The target is a plasmid stabilization system protein from Hyphomicrobiales. Its site consists of helices and a short strand, with hydrophobic side chains lying among charged ones.

Target sequence: MQQLPVYYLREALSDIENIFAYVLKQSQSAVVAIRFVERIYNRCEKIGNAPSGGVKRDDLAQGIRLVPFEKTAVILYRIENQTVQITNIFAGGRDYAAILRHKENDDPV

The binder is a nanobody, starting from: DVQLQASGGGSVQAGGSLRLSCVASQNVIPDFMVGWYRQVPGSQRERVALIYEDGAMYAGSVEGRFTISRDNAKNSIYLQMNNLKPEDSAVYYCRAWIQGNYWGQGTQVTVSS

Here is the predicted structure of the unmutated complex.
């Protein structure tokens, strides 16, 4: 699969903003928080270079793939209409499986 | 999609001033983090100034000389560059991290001694 454009769903953007606020508060350094968010975006953009490289997690939701980021975070995405759609970014050991299962149970079939 | 259009570059003698503008195609400039980067050929883009909420961050080499600002009503961010030095010569890019990761096309700034 060739390079695909990378788009961010609303929840993914909210996740990044929350991570920024958290890192800013914990580090008390705008430079540290900005650099971390820059690395998140750079990693997300690299998914577009090899979109099939993420771990398939269809058990969580149809078409979901996962890549790790800096050991404590994961980036979730799916490939749709020949684009990479970043769906969520979870950090700090959050139980993303439970969050995603709850979302699935709320959607009637 | 968001498109960013940077302008205001040009040639100026050392000690002069320029004001860069970046206009977004949609009402998105104020949302999260926006700012300016610059690049000299053969180097990586470097961070110059960013706005996040009501805070701002500047590279040490430009602090006190450059001022970033935004005008939400005009979907615009600005970089006021005073006391320009030859080492400030670069292509300046605006960037917005709103509903994605968007870059402007860049505007050339050339500062002669």
């Amino acid at each position: 699969m060739q390079q695909l454009p990378v788009y961010y769903l609303r929840e993914a953007l909210s996740d990044i903003e929350n991570i920024f606020a958290y890192v800013l508060k914990q580090s008390q350094s705008a430079v540290v928080a900005i650099r971390f968010v820059e690395r998140i975006y750079n990693r997300c953009e690299k998914i577009g270079n090899a979109p099939s490289g993420g771990v398939k997690r269809d058990d969580l939701a149809q078409g979901i793939r996962l890549v790790p980021f800096e050991k404590t975070a994961v980036i979730l995405y799916r490939i749709e209409n020949q684009t990479v759609q970043i769906t969520n970014i979870f950090a700090g050991g959050r139980d993303y499986a439970a969050i995603l299962r709850h979302k699935e149970n709320d959607d009637p079939v | 999609d968001v498109q960013l259009q940077a302008s205001g570059g040009g040639s100026v003698q050392a000690g002069g001033s320029l004001r860069l503008s970046c206009v977004a195609s949609q009402n998105v400039i104020p949302d999260f983090m926006v700012g300016w980067y610059r690049q000299v050929p053969g180097s990586q883009r470097e961070r110059v100034a960013l706005i996040y909420e009501d805070g701002a961050m500047y590279a040490g080499s430009v602090e006190g000389r450059f001022t970033i600002s935004r005008d939400n009503a005009k979907n615009s961010i600005y970089l006021q560059m005073n006391n320009l030095k030859p080492e400030d010569s670069a292509v300046y890019y605006c960037r917005a991290w709103i509903q994605g990761n968007y870059w402007g096309q860049g505007t050339q700034v050339t500062v002669s001694s």

Numbering is sequential along each chain and follows no antibody scheme. All structures and outcomes here are model predictions, untested by experiment.

## Step 1: Tyr52

Aspartate in place of Tyr52, in the binder's CDR2 loop, is predicted to weaken binding. Neither this variant nor the starting design docks convincingly, so contacts cannot explain why.

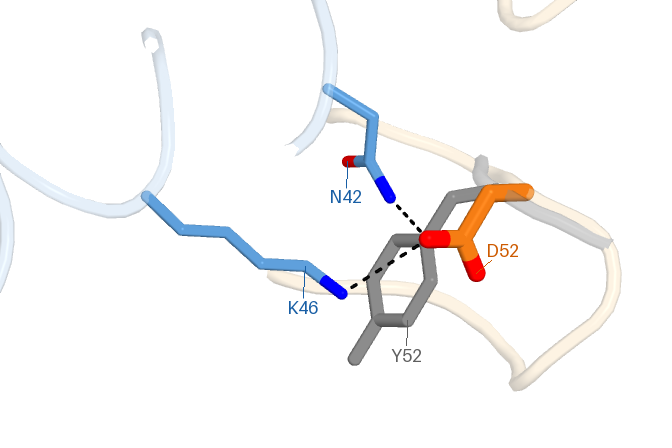
Aspartate (orange) in place of Tyr52 (gray, overlaid on the new pose), with target Asn42 and Lys46 (blue). The close-ups each come from a single predicted structure, whose polar contacts are dashed; a bond that most other predictions lack is treated as absent in the text.

## Step 2: Leu50 and Tyr52

Isoleucine in place of Leu50 and glutamate in place of Tyr52, both in CDR2, make binding less likely by the model. There is still no reliable pose to interpret, and the starting design stays.

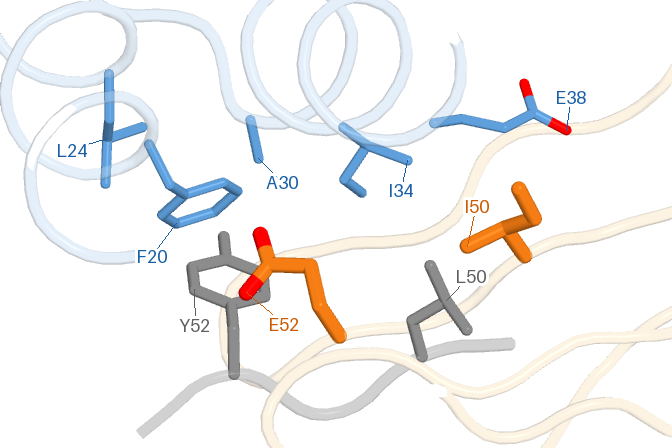
Isoleucine at 50 and glutamate at 52, with target Phe20, Ile34 and Glu38.

## Step 3: Met33

Leucine in place of Met33, in CDR1, is predicted to strengthen binding and is kept. A credible pose appears, with the leucine grazing target Ile34 and Val37. Being less flexible than methionine, it may settle more readily against these hydrophobic residues.

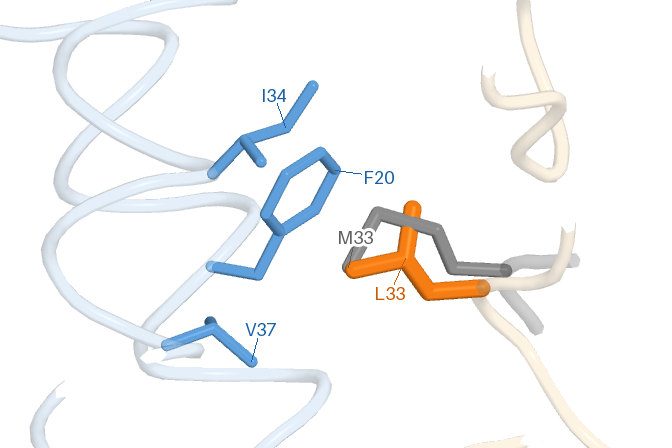
Leucine in place of Met33, with target Phe20, Ile34 and Val37.

## Step 4: Phe32 and Gly100

Tyrosine in place of Phe32 (CDR1) and leucine in place of Gly100 (CDR3) weaken predicted binding relative to the best design so far. Beforehand, the phenylalanine rests against target Ile16, Glu17 and Phe20, while the glycine brushes target Tyr8 and Glu45. Afterwards the pose is uncertain, and either edit could be responsible.

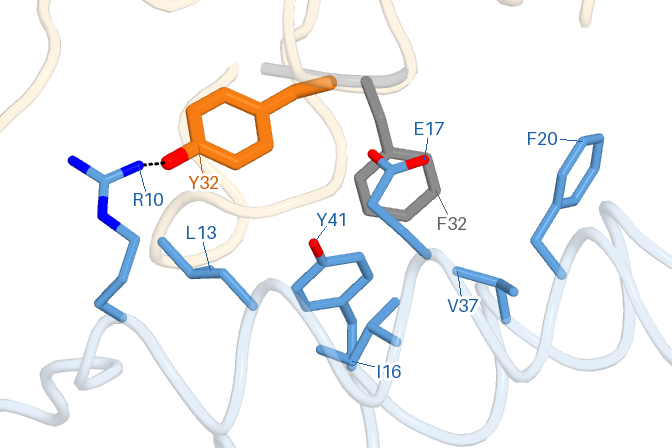
Tyrosine in place of Phe32, with target Ile16, Glu17 and Phe20.

## Step 5: Phe32

Tyrosine in place of Phe32, now alone, leaves the nanobody far less likely to bind, by the model. One added hydroxyl is enough to unsettle the pose, perhaps because it is costly to bury beside target Ile16 and Phe20.

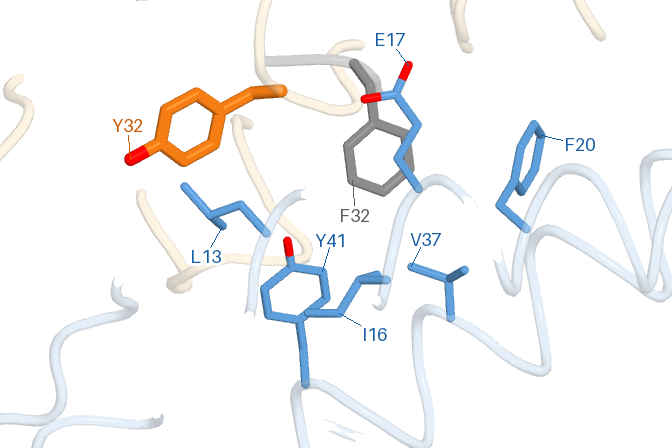
Tyrosine at 32, overlaid on the earlier pose, with target Ile16, Glu17 and Phe20.

## Step 6: Glu53 and Trp97

Glutamine in place of Glu53 (CDR2) and tyrosine in place of Trp97 (CDR3) strengthen predicted binding, and both carry forward. Glutamine replaces a negative charge near target Glu17 with a hydrogen bond to it, and also lies against target Phe20. Tyrosine preserves the packing against target Glu38 and Tyr41 while adding a hydrogen bond to that glutamate.

Both edits plausibly suit this acidic surface, but their contributions cannot be separated. The pose also shifts, moving binder Phe32 onto target Leu13 and Tyr41 and bringing binder Asp31 near target Glu17.

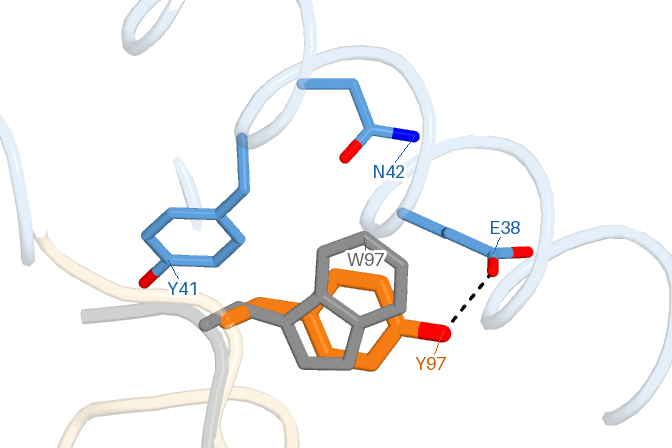
Tyrosine in place of Trp97, overlaid in the new pose, with target Glu38, Tyr41 and Asn42.

## Step 7: Leu50 and Tyr52

With phenylalanine in place of Leu50 and lysine in place of Tyr52, predicted binding falls sharply. The leucine normally meets target Ile34, while the tyrosine contacts target Phe20 and Val37 and hydrogen-bonds to the backbone of target Glu17. The variant cannot be placed reliably, possibly because extra bulk and charge fit this patch poorly.

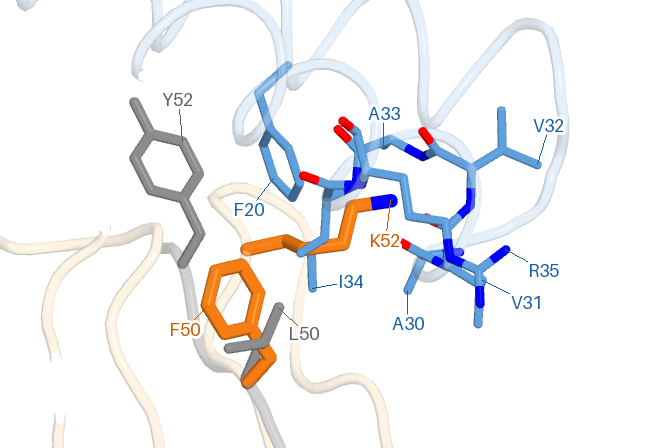
Phenylalanine at 50 and lysine at 52, overlaid on the earlier pose, with target Phe20 and Ile34.

## Step 8: Phe32 and Ala56

Methionine in place of both Phe32 and CDR2's Ala56 is predicted to weaken binding greatly. Originally the ring sits against target Tyr8, Leu13 and Tyr41, and the alanine skims target Ala30 and Ile34. No dependable pose remains, which could reflect the missing ring or crowding at position 56.

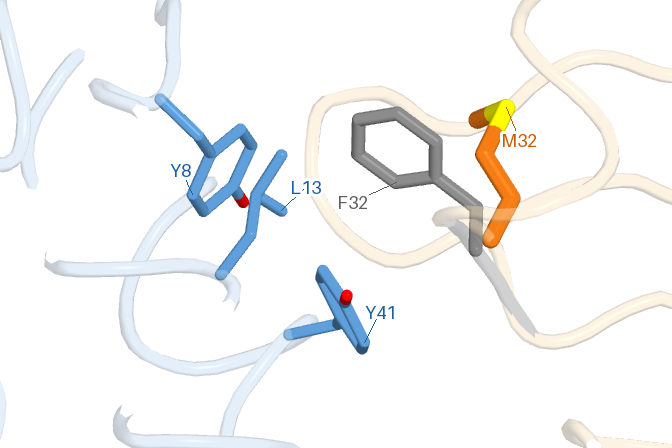
Methionine at 32, overlaid on the earlier pose, with target Tyr8, Leu13 and Tyr41.

## Step 9: Tyr52 and Ile98

Valine in place of both Tyr52 and CDR3's Ile98 makes binding much less likely, by the model. Binder Val52 reaches target Phe20 and Ile34 but cannot make tyrosine's hydrogen bond. Position 98 trades a faint contact with target Glu45 for one with Leu13. Losing the tyrosine may matter, though this pair does not isolate it.

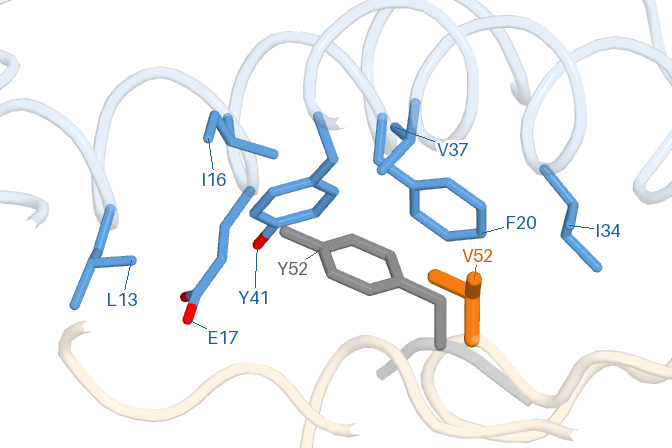
Valine in place of Tyr52, with target Glu17, Phe20, Ile34 and Val37.

## Step 10: Gln53 and Gln99

Lysine in place of Gln53 and methionine in place of Gln99 (CDR3) leave predicted binding essentially unchanged, and neither is kept. Lysine exchanges the hydrogen bond to target Glu17 for a salt bridge, while position 99 leaves target Tyr7 and only grazes target Glu45. A gain and a loss may cancel.

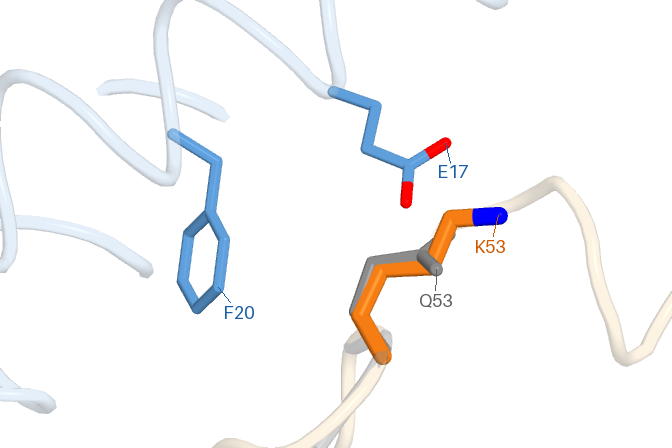
Lysine in place of Gln53, with target Glu17 and Phe20.

## Step 11: Gly55 and Ile98

Aspartate in place of Gly55 (CDR2) and leucine in place of Ile98 are predicted to weaken binding severely. The pose changes, taking position 98 from target Glu45 across to Glu17 and Phe20. Where glycine lightly touches target Phe20 and Ile34, aspartate meets target Ala30, a nonpolar neighbour that probably suits its charge poorly.

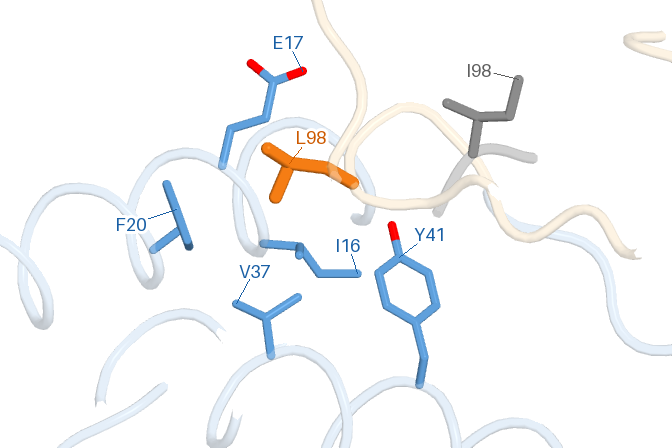
Leucine in place of Ile98, overlaid in the new pose, with target Glu17 and Phe20.

## Step 12: Gln99

Tyrosine in place of Gln99 makes this design far less likely to bind, by the model. Glutamine lies against target Tyr7, whereas the variant has no trustworthy pose, so the cause is unclear.

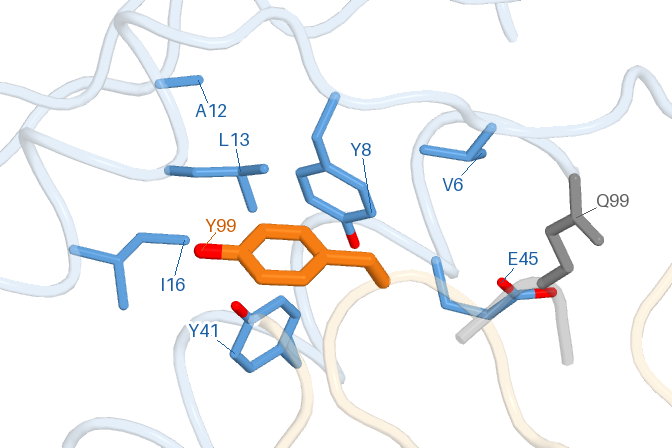
Tyrosine at 99, overlaid on the earlier pose, with target Tyr8, Leu13 and Tyr41.

## Step 13: Ala56

Threonine in place of Ala56 brings a large drop in predicted binding. The light contacts with target Ala30 and Ile34 disappear, the pose moves, and binder Tyr52 loses its hydrogen bond. A branched side chain may distort the loop here.

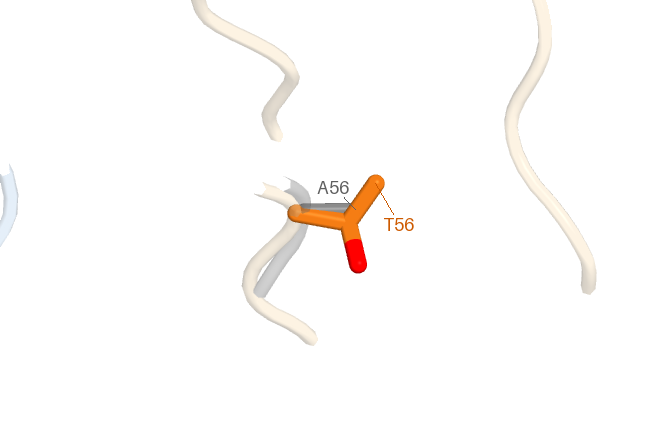
Threonine in place of Ala56, overlaid in the new pose, with no target residue close enough to draw.

## Step 14: Gly55

Phenylalanine in place of Gly55 is predicted to strengthen binding and joins the best design so far. Glycine hardly reaches the target, but the ring covers target Phe20, Leu24 and Ala30. Burying this hydrophobic patch probably outweighs the hydrogen bonds lost by binder Tyr52 and Gly100. Binder Asn101 also gains one, to target Glu45.

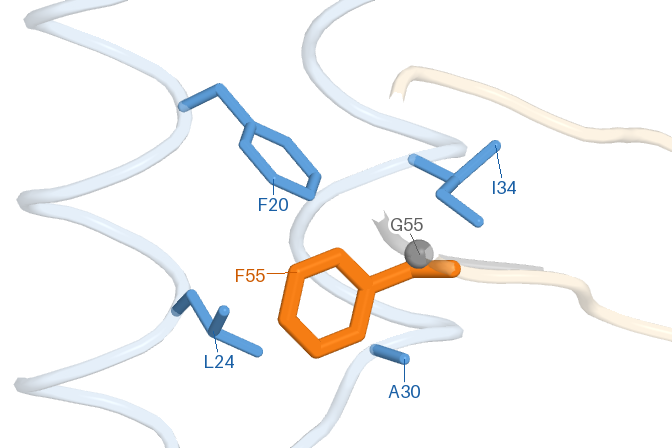
Phenylalanine in place of Gly55, with target Phe20, Leu24, Ala30 and Ile34.

## Step 15: Asp31 and Gln99

Arginine in place of Asp31 (CDR1) and tyrosine in place of Gln99 make binding more likely by the model, and both are kept. Aspartate only brushes target Leu13 and Tyr41. Arginine lies along that leucine, forms a salt bridge with target Glu17 and hydrogen-bonds to target Ser14, despite the target's nearby Arg10.

Position 99 moves from target Tyr7 to Leu13 and forms a backbone-to-backbone hydrogen bond with target Tyr8. Given step 12, tyrosine's effect seems to depend on context, which now includes binder Arg31 and Phe55.

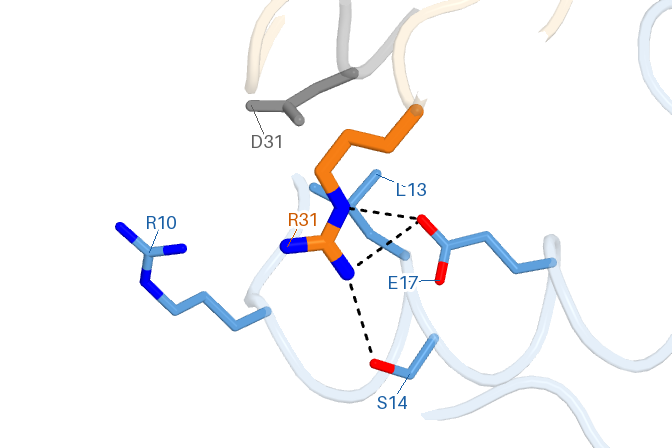
Arginine in place of Asp31, with target Arg10, Leu13, Ser14 and Glu17.

## Step 16: Gln53 and Asn101

With glycine in place of Gln53 and alanine in place of Asn101 (CDR3), predicted binding weakens. Glycine gives up target Phe20, while alanine loses the hydrogen bond to target Tyr8 and scarcely reaches target Glu45. Binder Tyr99 loses its backbone hydrogen bond too, so trimming these side chains may loosen neighbouring contacts.

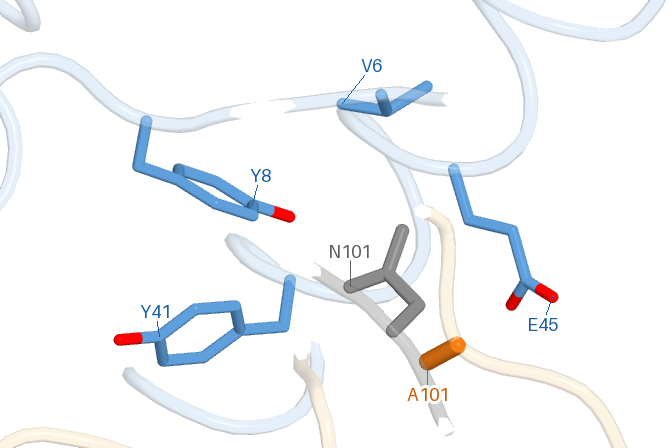
Alanine in place of Asn101, with target Tyr8 and Glu45.

## What the predictions favor

The best design overall comes from step 15 and is predicted to bind far better than the start. It carries Arg31, Leu33, Gln53, Phe55, Tyr97 and Tyr99.

Its sequence: DVQLQASGGGSVQAGGSLRLSCVASQNVIPRFLVGWYRQVPGSQRERVALIYQDFAMYAGSVEGRFTISRDNAKNSIYLQMNNLKPEDSAVYYCRAYIYGNYWGQGTQVTVSS

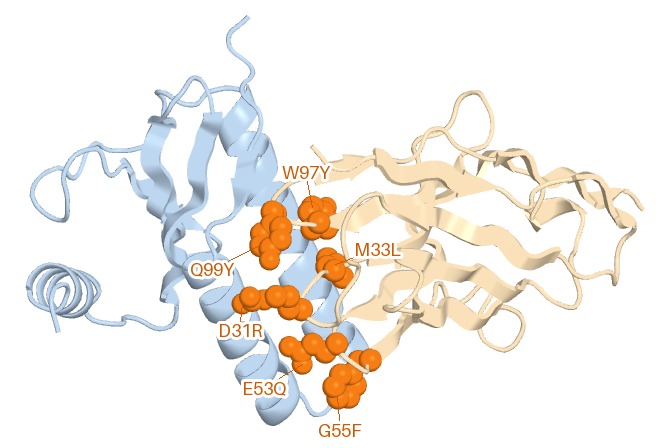
The whole complex, with the target pale blue, the binder pale orange and the changed side chains as orange spheres.

The predictions favor hydrophobic coverage of the target's helices, especially Phe20, Leu24, Ile34, Val37 and Tyr41. The binder supplies it through aliphatic side chains at 33, 50 and 57 and aromatic rings at 52, 55 and 97.

Around that core, the favored partners are positive charges and hydrogen-bonding groups. Binder Arg31, Arg47 and Arg95 pair with target Glu17, Glu38 and Glu45 respectively, while binder Tyr99 and Asn101 hold the target's strand at Tyr8. At binder position 53, glutamine or lysine appears acceptable.

On the binder, the clearest things to avoid are tyrosine at 32, aspartate at 52 and threonine at 56. Paired edits also caution against other replacements of Tyr52, acidic residues facing the target's glutamates or hydrophobic patch, and trimming positions 53 and 101 together.